The target, a DUF6922 domain-containing protein from Candidatus Nomurabacteria: MNINKNIPFSIKRLFWDVNKEKLNTNLHKKNIIERILNYGVLADWKWLSSVYNKKEILETINSKDKFNRKNIRQGASHLASILFK

The starting antibody Fv: VH: DVQLQESGPSLVKPSQTLSLTCSVTGDSITSGYWSWIRKFPGNRLEYMGYVSSSGSTNYNPSLKSRISITRDTSKNQYYLDLNSVTTEDTATYYCANLMEYYWGQGTLVTVSA VL: DIVLTQSPATLSVTPGNSVSLSCRASQSVQIFLHWYQQKSHESPRLLIKAATTRDSGIPSRFSGSGSGTDFTLSINSVETEDFGMYFCQQDFTENFTFGGGTKLEIK

Modelled complex:
């Protein structure tokens, strides 16, 4: 998990608001998981599971920001809890 | 600051190969997706293709038999070759990184006998 | 190919008035639609990314809305510097496509 992985086009398109070539799968794990769960298609979820284990994904689903808010929409959170259990 | 600059001939004869260079400063072409786009008379834009950081290419299917996009990472340049041009290939050609939203100034290429 | 159809082809407007430009995709592109402005003899300028997000430095009179197949660029209180071409572009697939453009001109 400490090796930065190549990020394919379909994942990079999800990061319209940042320089996509600076994304790092170790440093930006929470953001990558959140973005894929909120905006990704099924193939993107498969890539996600190839890079991060179920524990890492579930920990992100259950996390909240400093304002005690979840950053993953409810439908995506529910589906991910079923698929990555 | 990232800058892209097109260079090459402004006039090409039918049946010849149109060859253009994009010189990139402020960023390395060893990362990202480096594209060619053209604008026809009448203001229609057409995505032509890209070369990626790995050197892999993606081409518009309408051009696939005629187009080649290559790069030279030591010069930080990438190239367009469009074979067998006709007058319908007359356009302003842009280099661009569409994923990071960088565009060159554009260069008009006229295909005329 | 994902076809992007822009309408109207031409909009004539008096400065100070507001306009809306339409982009319709032939299939869903989710939110992966971007808006560009291009003035004569200039390269395209990014206005809106991912349907609704203004690029840095773009005036607040520009706004984007929509998802799926129907997208709108709105310009509130058009200024004289806004005249030119407007294009939508999708990056939902690696085979990027552009709309046919809307020309915004002075009435």

The site comprised target F9, K12, R13, L14, K20, E21 and Y39 in helices, and P8, W16, V18, N19 and V41 in loops. Antibody residues carry a VH or VL label, unlabelled residues belong to the target, and numbering is sequential along each chain. All structures and binding effects here were computed predictions, not measurements.

At the start, VH Y33, VH M99, VL E94 and VL F96 surrounded F9, while VL I31, VL F32, VL K49 and VL A50 gathered around W16. VH E100 paired with K20. Each candidate was built on the best design so far, which I call the template.

The first candidate combined VH Y33→V with VL D91→S. The CDR-H1 tyrosine had rested against F9, and the CDR-L3 aspartate had only grazed F9 and R13. It scored far below the template and had no reliable binding pose. A short, branched valine may not reach F9 as a ring does, though neither swap was tested alone.

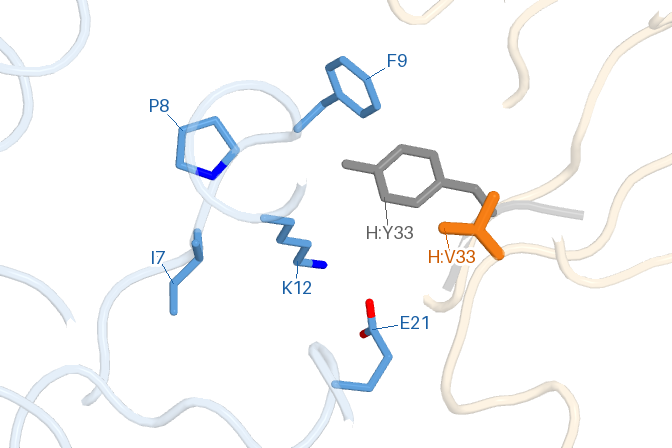
VH Y33→V near I7, P8, F9, K12 and E21, with the old side chain gray, the new one orange and target residues blue. Each close-up shows one of several predicted models, with close polar atoms joined by dashes; some don't hold up in repeat predictions, and the text doesn't count them.

Next came VH S54→D and VL F92→W. The CDR-H2 serine had no consistent partner, while the CDR-L3 phenylalanine lay against R13 and hydrogen-bonded to it through the backbone. This pair scored above the template, and both swaps were carried forward. VL W92 kept those interactions and also reached V41, and VL F32 picked up Y39. Since VH D54 made no lasting contact, the larger ring covering more nonpolar surface seems the likelier cause.

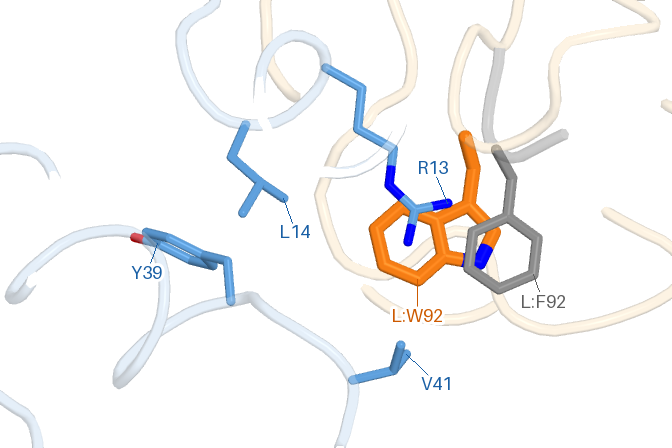
VL F92→W with target R13, L14, Y39 and V41.

VH G32→Y was then paired with VL F32→L. The glycine's backbone had bonded to E21, and the CDR-L1 phenylalanine had touched R13, L14, W16 and Y39. The result was expected to be a much weaker binder, and it could not be placed with confidence. Leucine may have covered that patch less well than a flat ring, or tyrosine may have crowded the glycine's position.

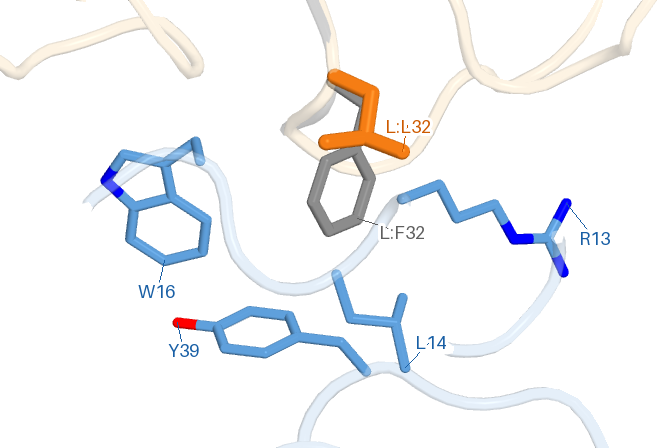
VL F32→L on the template's pose, with target R13, L14, W16 and Y39.

Another candidate carried VL T53→S, at the edge of W16, and VL F96→I, where CDR-L3 met F9. Its score fell far below the template's, with no dependable pose. Losing the ring-to-ring contact with F9 is a plausible reason, although the threonine's missing methyl group could also have mattered.

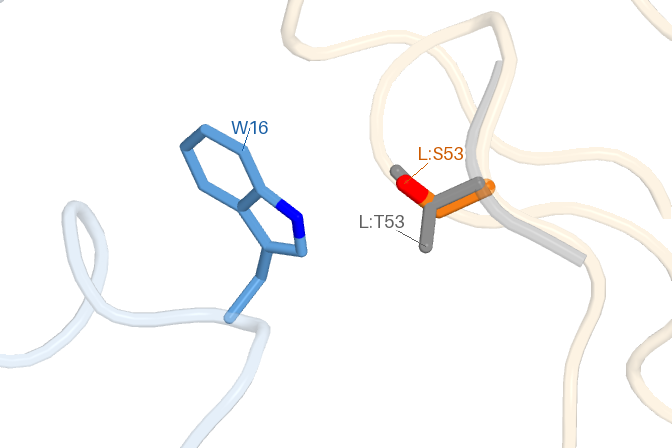
VL T53→S beside target W16.

Within CDR-L3, VL T93→V and VL F96→Y changed a threonine that brushed F9 and the ring that pressed on it. Predicted binding was much weaker, and the new contacts were uncertain. Tyrosine adds only a hydroxyl, but burying one without a partner can be costly. Alternatively, the loop may have needed the threonine's own hydroxyl.

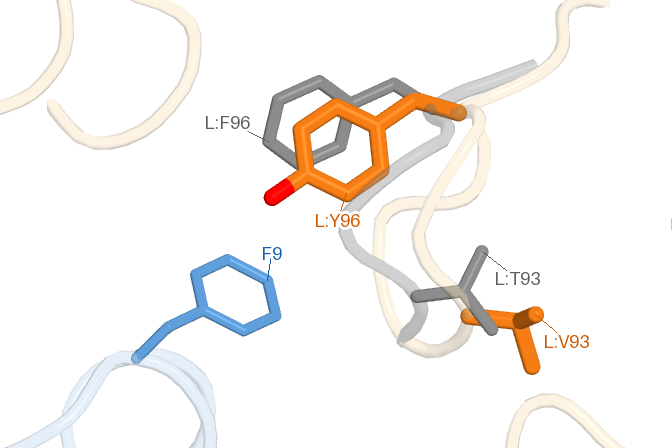
VL F96→Y and VL T93→V on the template's pose, with target F9.

VH E100→D came with VL F32→R, which replaced the ring lying on R13, L14, W16 and Y39. The CDR-H3 glutamate had touched N19 and held K20 through a salt bridge and a hydrogen bond to its backbone, despite the nearby negative charge of E21. The candidate scored far below the template, and no trustworthy pose emerged. Aspartate may be too short for both bonds, and arginine would bring positive charge close to R13.

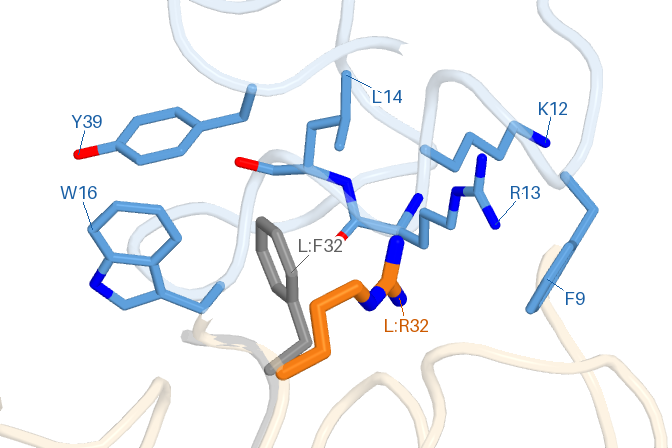
VL F32→R on the template's pose, with target F9, K12, R13, L14, W16 and Y39.

VH E100→Q and VL F96→W altered the salt-bridge partner of K20 and a ring against F9. This too was expected to bind much more weakly, with its placement unresolved. Glutamine would ease repulsion from E21 but give up the salt bridge, and tryptophan might not fit beside F9.

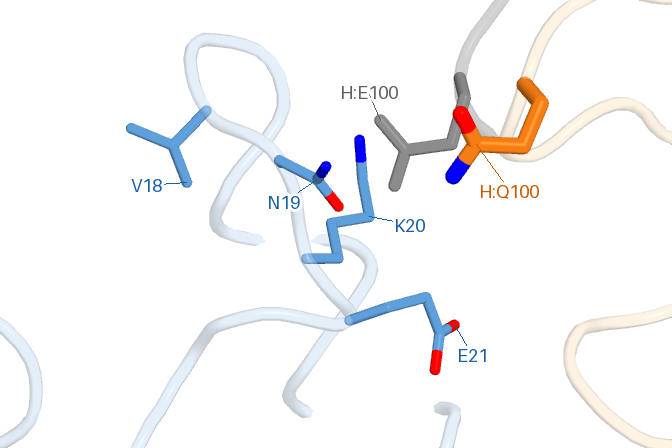
VH E100→Q with target V18, N19, K20 and E21.

The following candidate joined VL D55→E, at a CDR-L2 position without a regular target contact, to VL D91→A, on the fringe of F9 and R13. It scored above the template and took its place. Neither new side chain gained a contact. Elsewhere, VH Y101 formed a hydrogen bond to the backbone of W16, VL T53 also bonded to W16, and VH M99 lost touch with R13. Removing a charge from VL position 91 may have let the interface settle differently, but the contacts do not establish the cause.

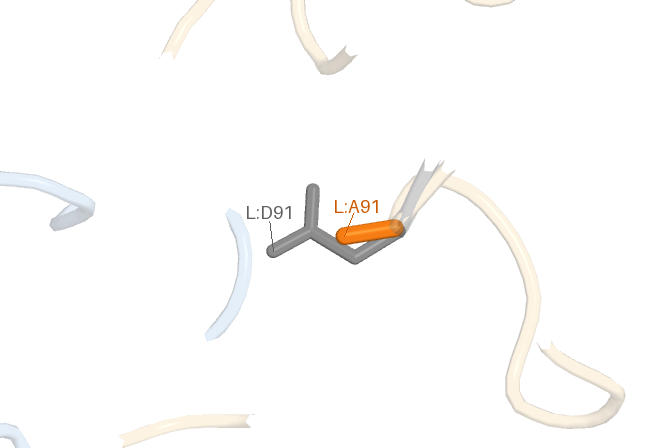
Close-up of VL D91→A.

VL I31→Y and VL K49→Y put two aromatics near W16. The CDR-L1 isoleucine had leaned on W16 and Y39, and the framework lysine on W16. The pair landed far below the template, without a credible pose. There may have been too little room for two more rings.

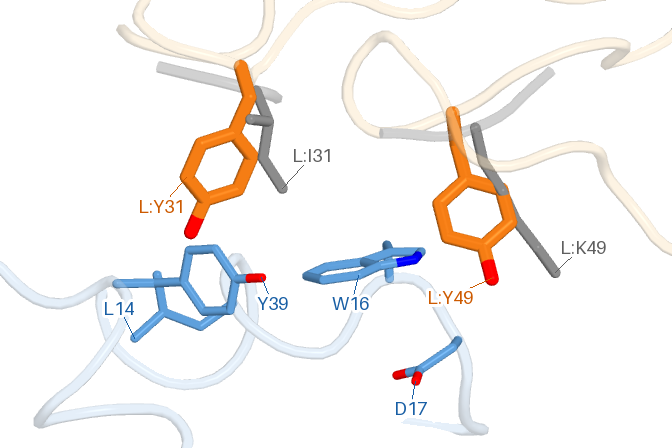
VL K49→Y and VL I31→Y on the template's pose, with target L14, W16, D17 and Y39.

VH Y33→W enlarged a ring touching F9, while VL I31→Q made a neighbor of W16 and Y39 polar. A much weaker binder was predicted, and its contacts could not be read reliably. Crowding at F9 or the loss of nonpolar cover over W16 could each account for that.

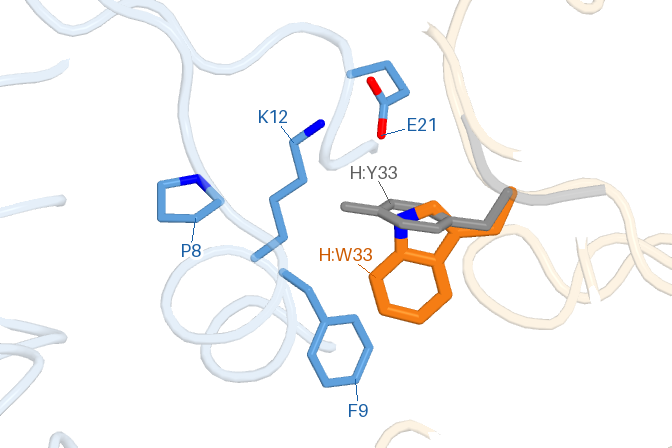
VH Y33→W on the template's pose, with target P8, F9, K12 and E21.

Then came VH Y102→D, at a CDR-H3 residue that skimmed N19, with VL F32→A, at the ring spanning R13, L14, W16 and Y39. The candidate scored far below the template and found no convincing pose. Alanine probably left a gap in that patch, though the added charge may have contributed.

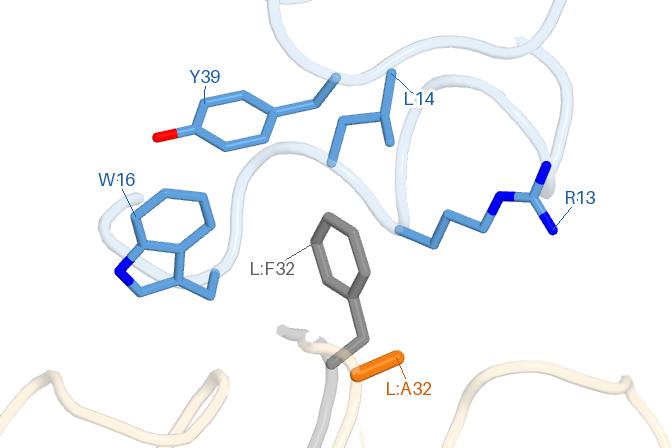
VL F32→A on the template's pose, with target R13, L14, W16 and Y39.

In CDR-H1, VH G32→A added a methyl group to the residue bonded to E21, and VH Y33→F took the hydroxyl off the ring against F9. Expected binding dropped sharply, leaving the pose in doubt. The loop may need a backbone shape that favors glycine. The contacts showed no specific role for the hydroxyl.

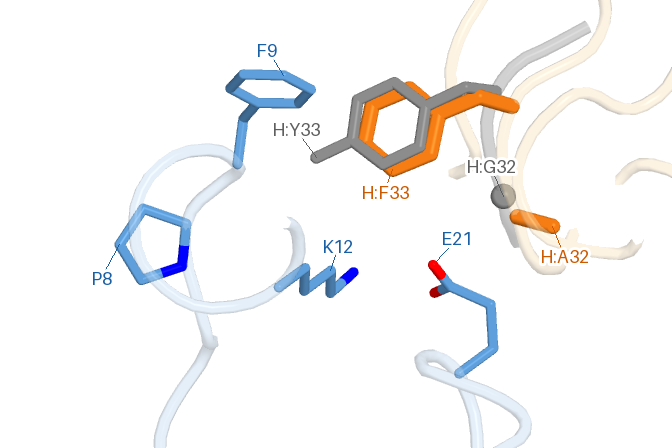
VH Y33→F and VH G32→A on the template's pose, with target P8, F9, K12 and E21.

VH S53→D changed a CDR-H2 serine with no stable contact, and VL A91→L enlarged the alanine bordering F9 and R13. This candidate was expected to be a stronger binder and became the template. The contacts do not explain why: VL L91 still only grazed F9 and R13, and VH D53 sat near the like charge of E21. Leucine may have filled space within the antibody and steadied its loops.

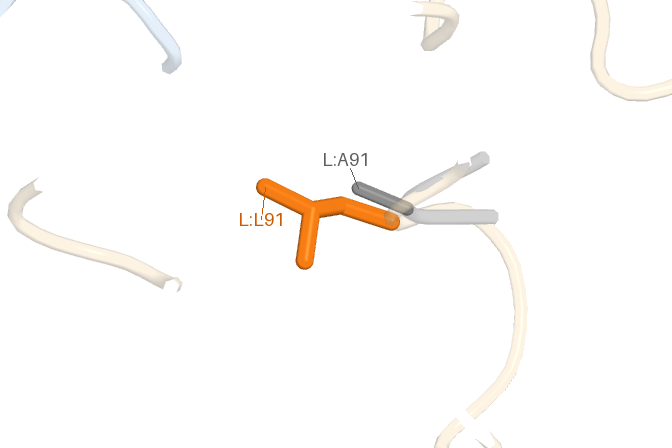
Close-up of VL A91→L.

VH M99→W and VH E100→W remodelled CDR-H3. The methionine had touched F9, K12 and K20, with a backbone hydrogen bond to K20, and the glutamate had engaged N19 and K20. The score came in far below the template's, with no secure placement. Adjacent tryptophans were probably too bulky, and neither could supply the salt bridge.

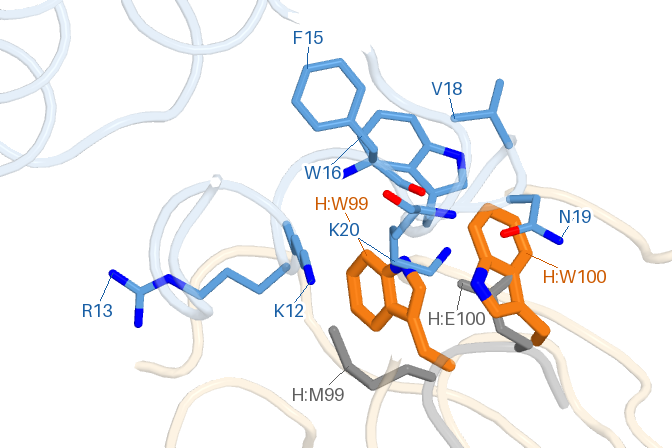
VH M99→W and VH E100→W on the template's pose, with target K12, R13, F15, W16, V18, N19 and K20.

VL F32→Y added a hydroxyl to the ring on R13, L14, W16 and Y39, while VL L91→Y replaced the leucine at the margin of F9 and R13. Together they gave a much weaker predicted binder whose pose was unclear. Both swaps added bulk and polarity where space may have been tight.

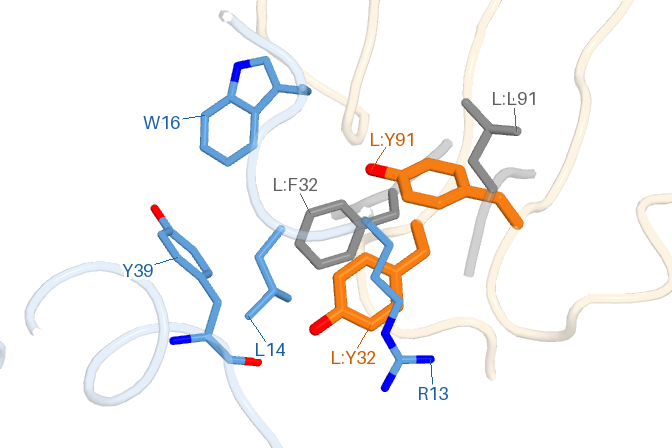
VL F32→Y and VL L91→Y on the template's pose, with target R13, L14, W16 and Y39.

VH Y33→W, at the F9 contact, was also combined with VL I31→F, at the contact with W16 and Y39. This scored far below the template and lacked a reliable pose. Both candidates with VH W33 fared poorly, which suggests a bad fit, but both also lost VL I31.

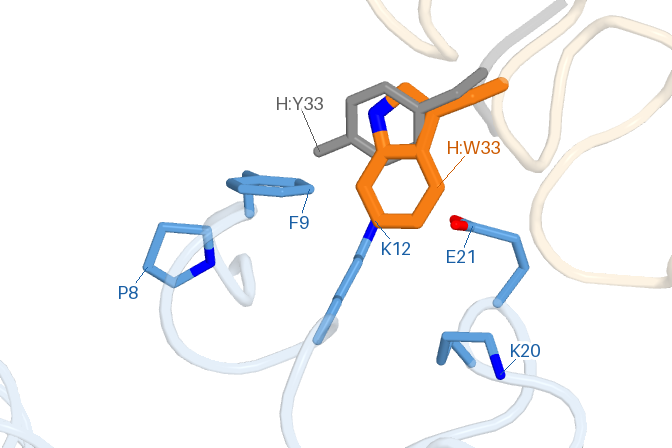
VH Y33→W on the template's pose, with target P8, F9, K12, K20 and E21.

The best design overall carried VH S53→D, VH S54→D, VL D55→E, VL D91→L (by way of alanine) and VL F92→W. It scored far above the start and had a confidently predicted interface.

Its sequence: VH: DVQLQESGPSLVKPSQTLSLTCSVTGDSITSGYWSWIRKFPGNRLEYMGYVSDDGSTNYNPSLKSRISITRDTSKNQYYLDLNSVTTEDTATYYCANLMEYYWGQGTLVTVSA VL: DIVLTQSPATLSVTPGNSVSLSCRASQSVQIFLHWYQQKSHESPRLLIKAATTRESGIPSRFSGSGSGTDFTLSINSVETEDFGMYFCQQLWTENFTFGGGTKLEIK

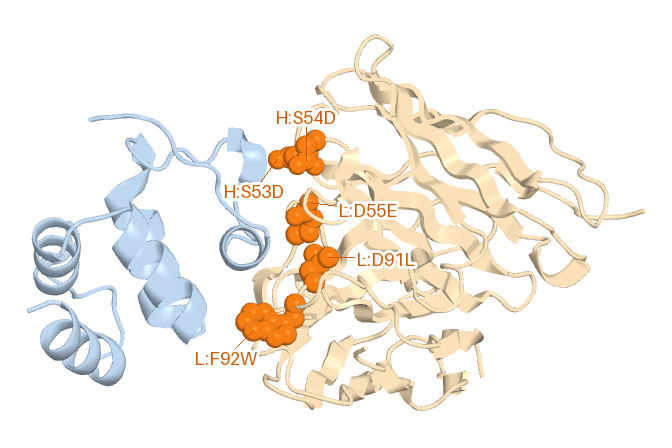
The final complex, with the target pale blue, the binder pale orange and side chains that differ from the start as orange spheres.

For this target, the predictions favored close nonpolar contact around F9 and W16. That meant aromatic VH Y33 and VL F96 plus flexible VH M99 around F9, and branched VL I31 with aromatic VL F32 across W16 and Y39. Polar contacts completed the interface: VH E100 paired with K20, VL T53 and VH Y101 bonded to W16, and VL Q30 bonded to the backbone of Y39.

The gains came with swaps at the margins, namely a tryptophan at VL 92 reaching from R13 to V41 and an aliphatic side chain at VL 91. Each arrived alongside an acidic swap, so the credit remains uncertain. The predictions favored keeping glycine at VH 32 and glutamate at VH 100, and avoiding changes in the size or polarity of the central side chains on F9 and W16, where even pairs of conservative swaps scored far lower.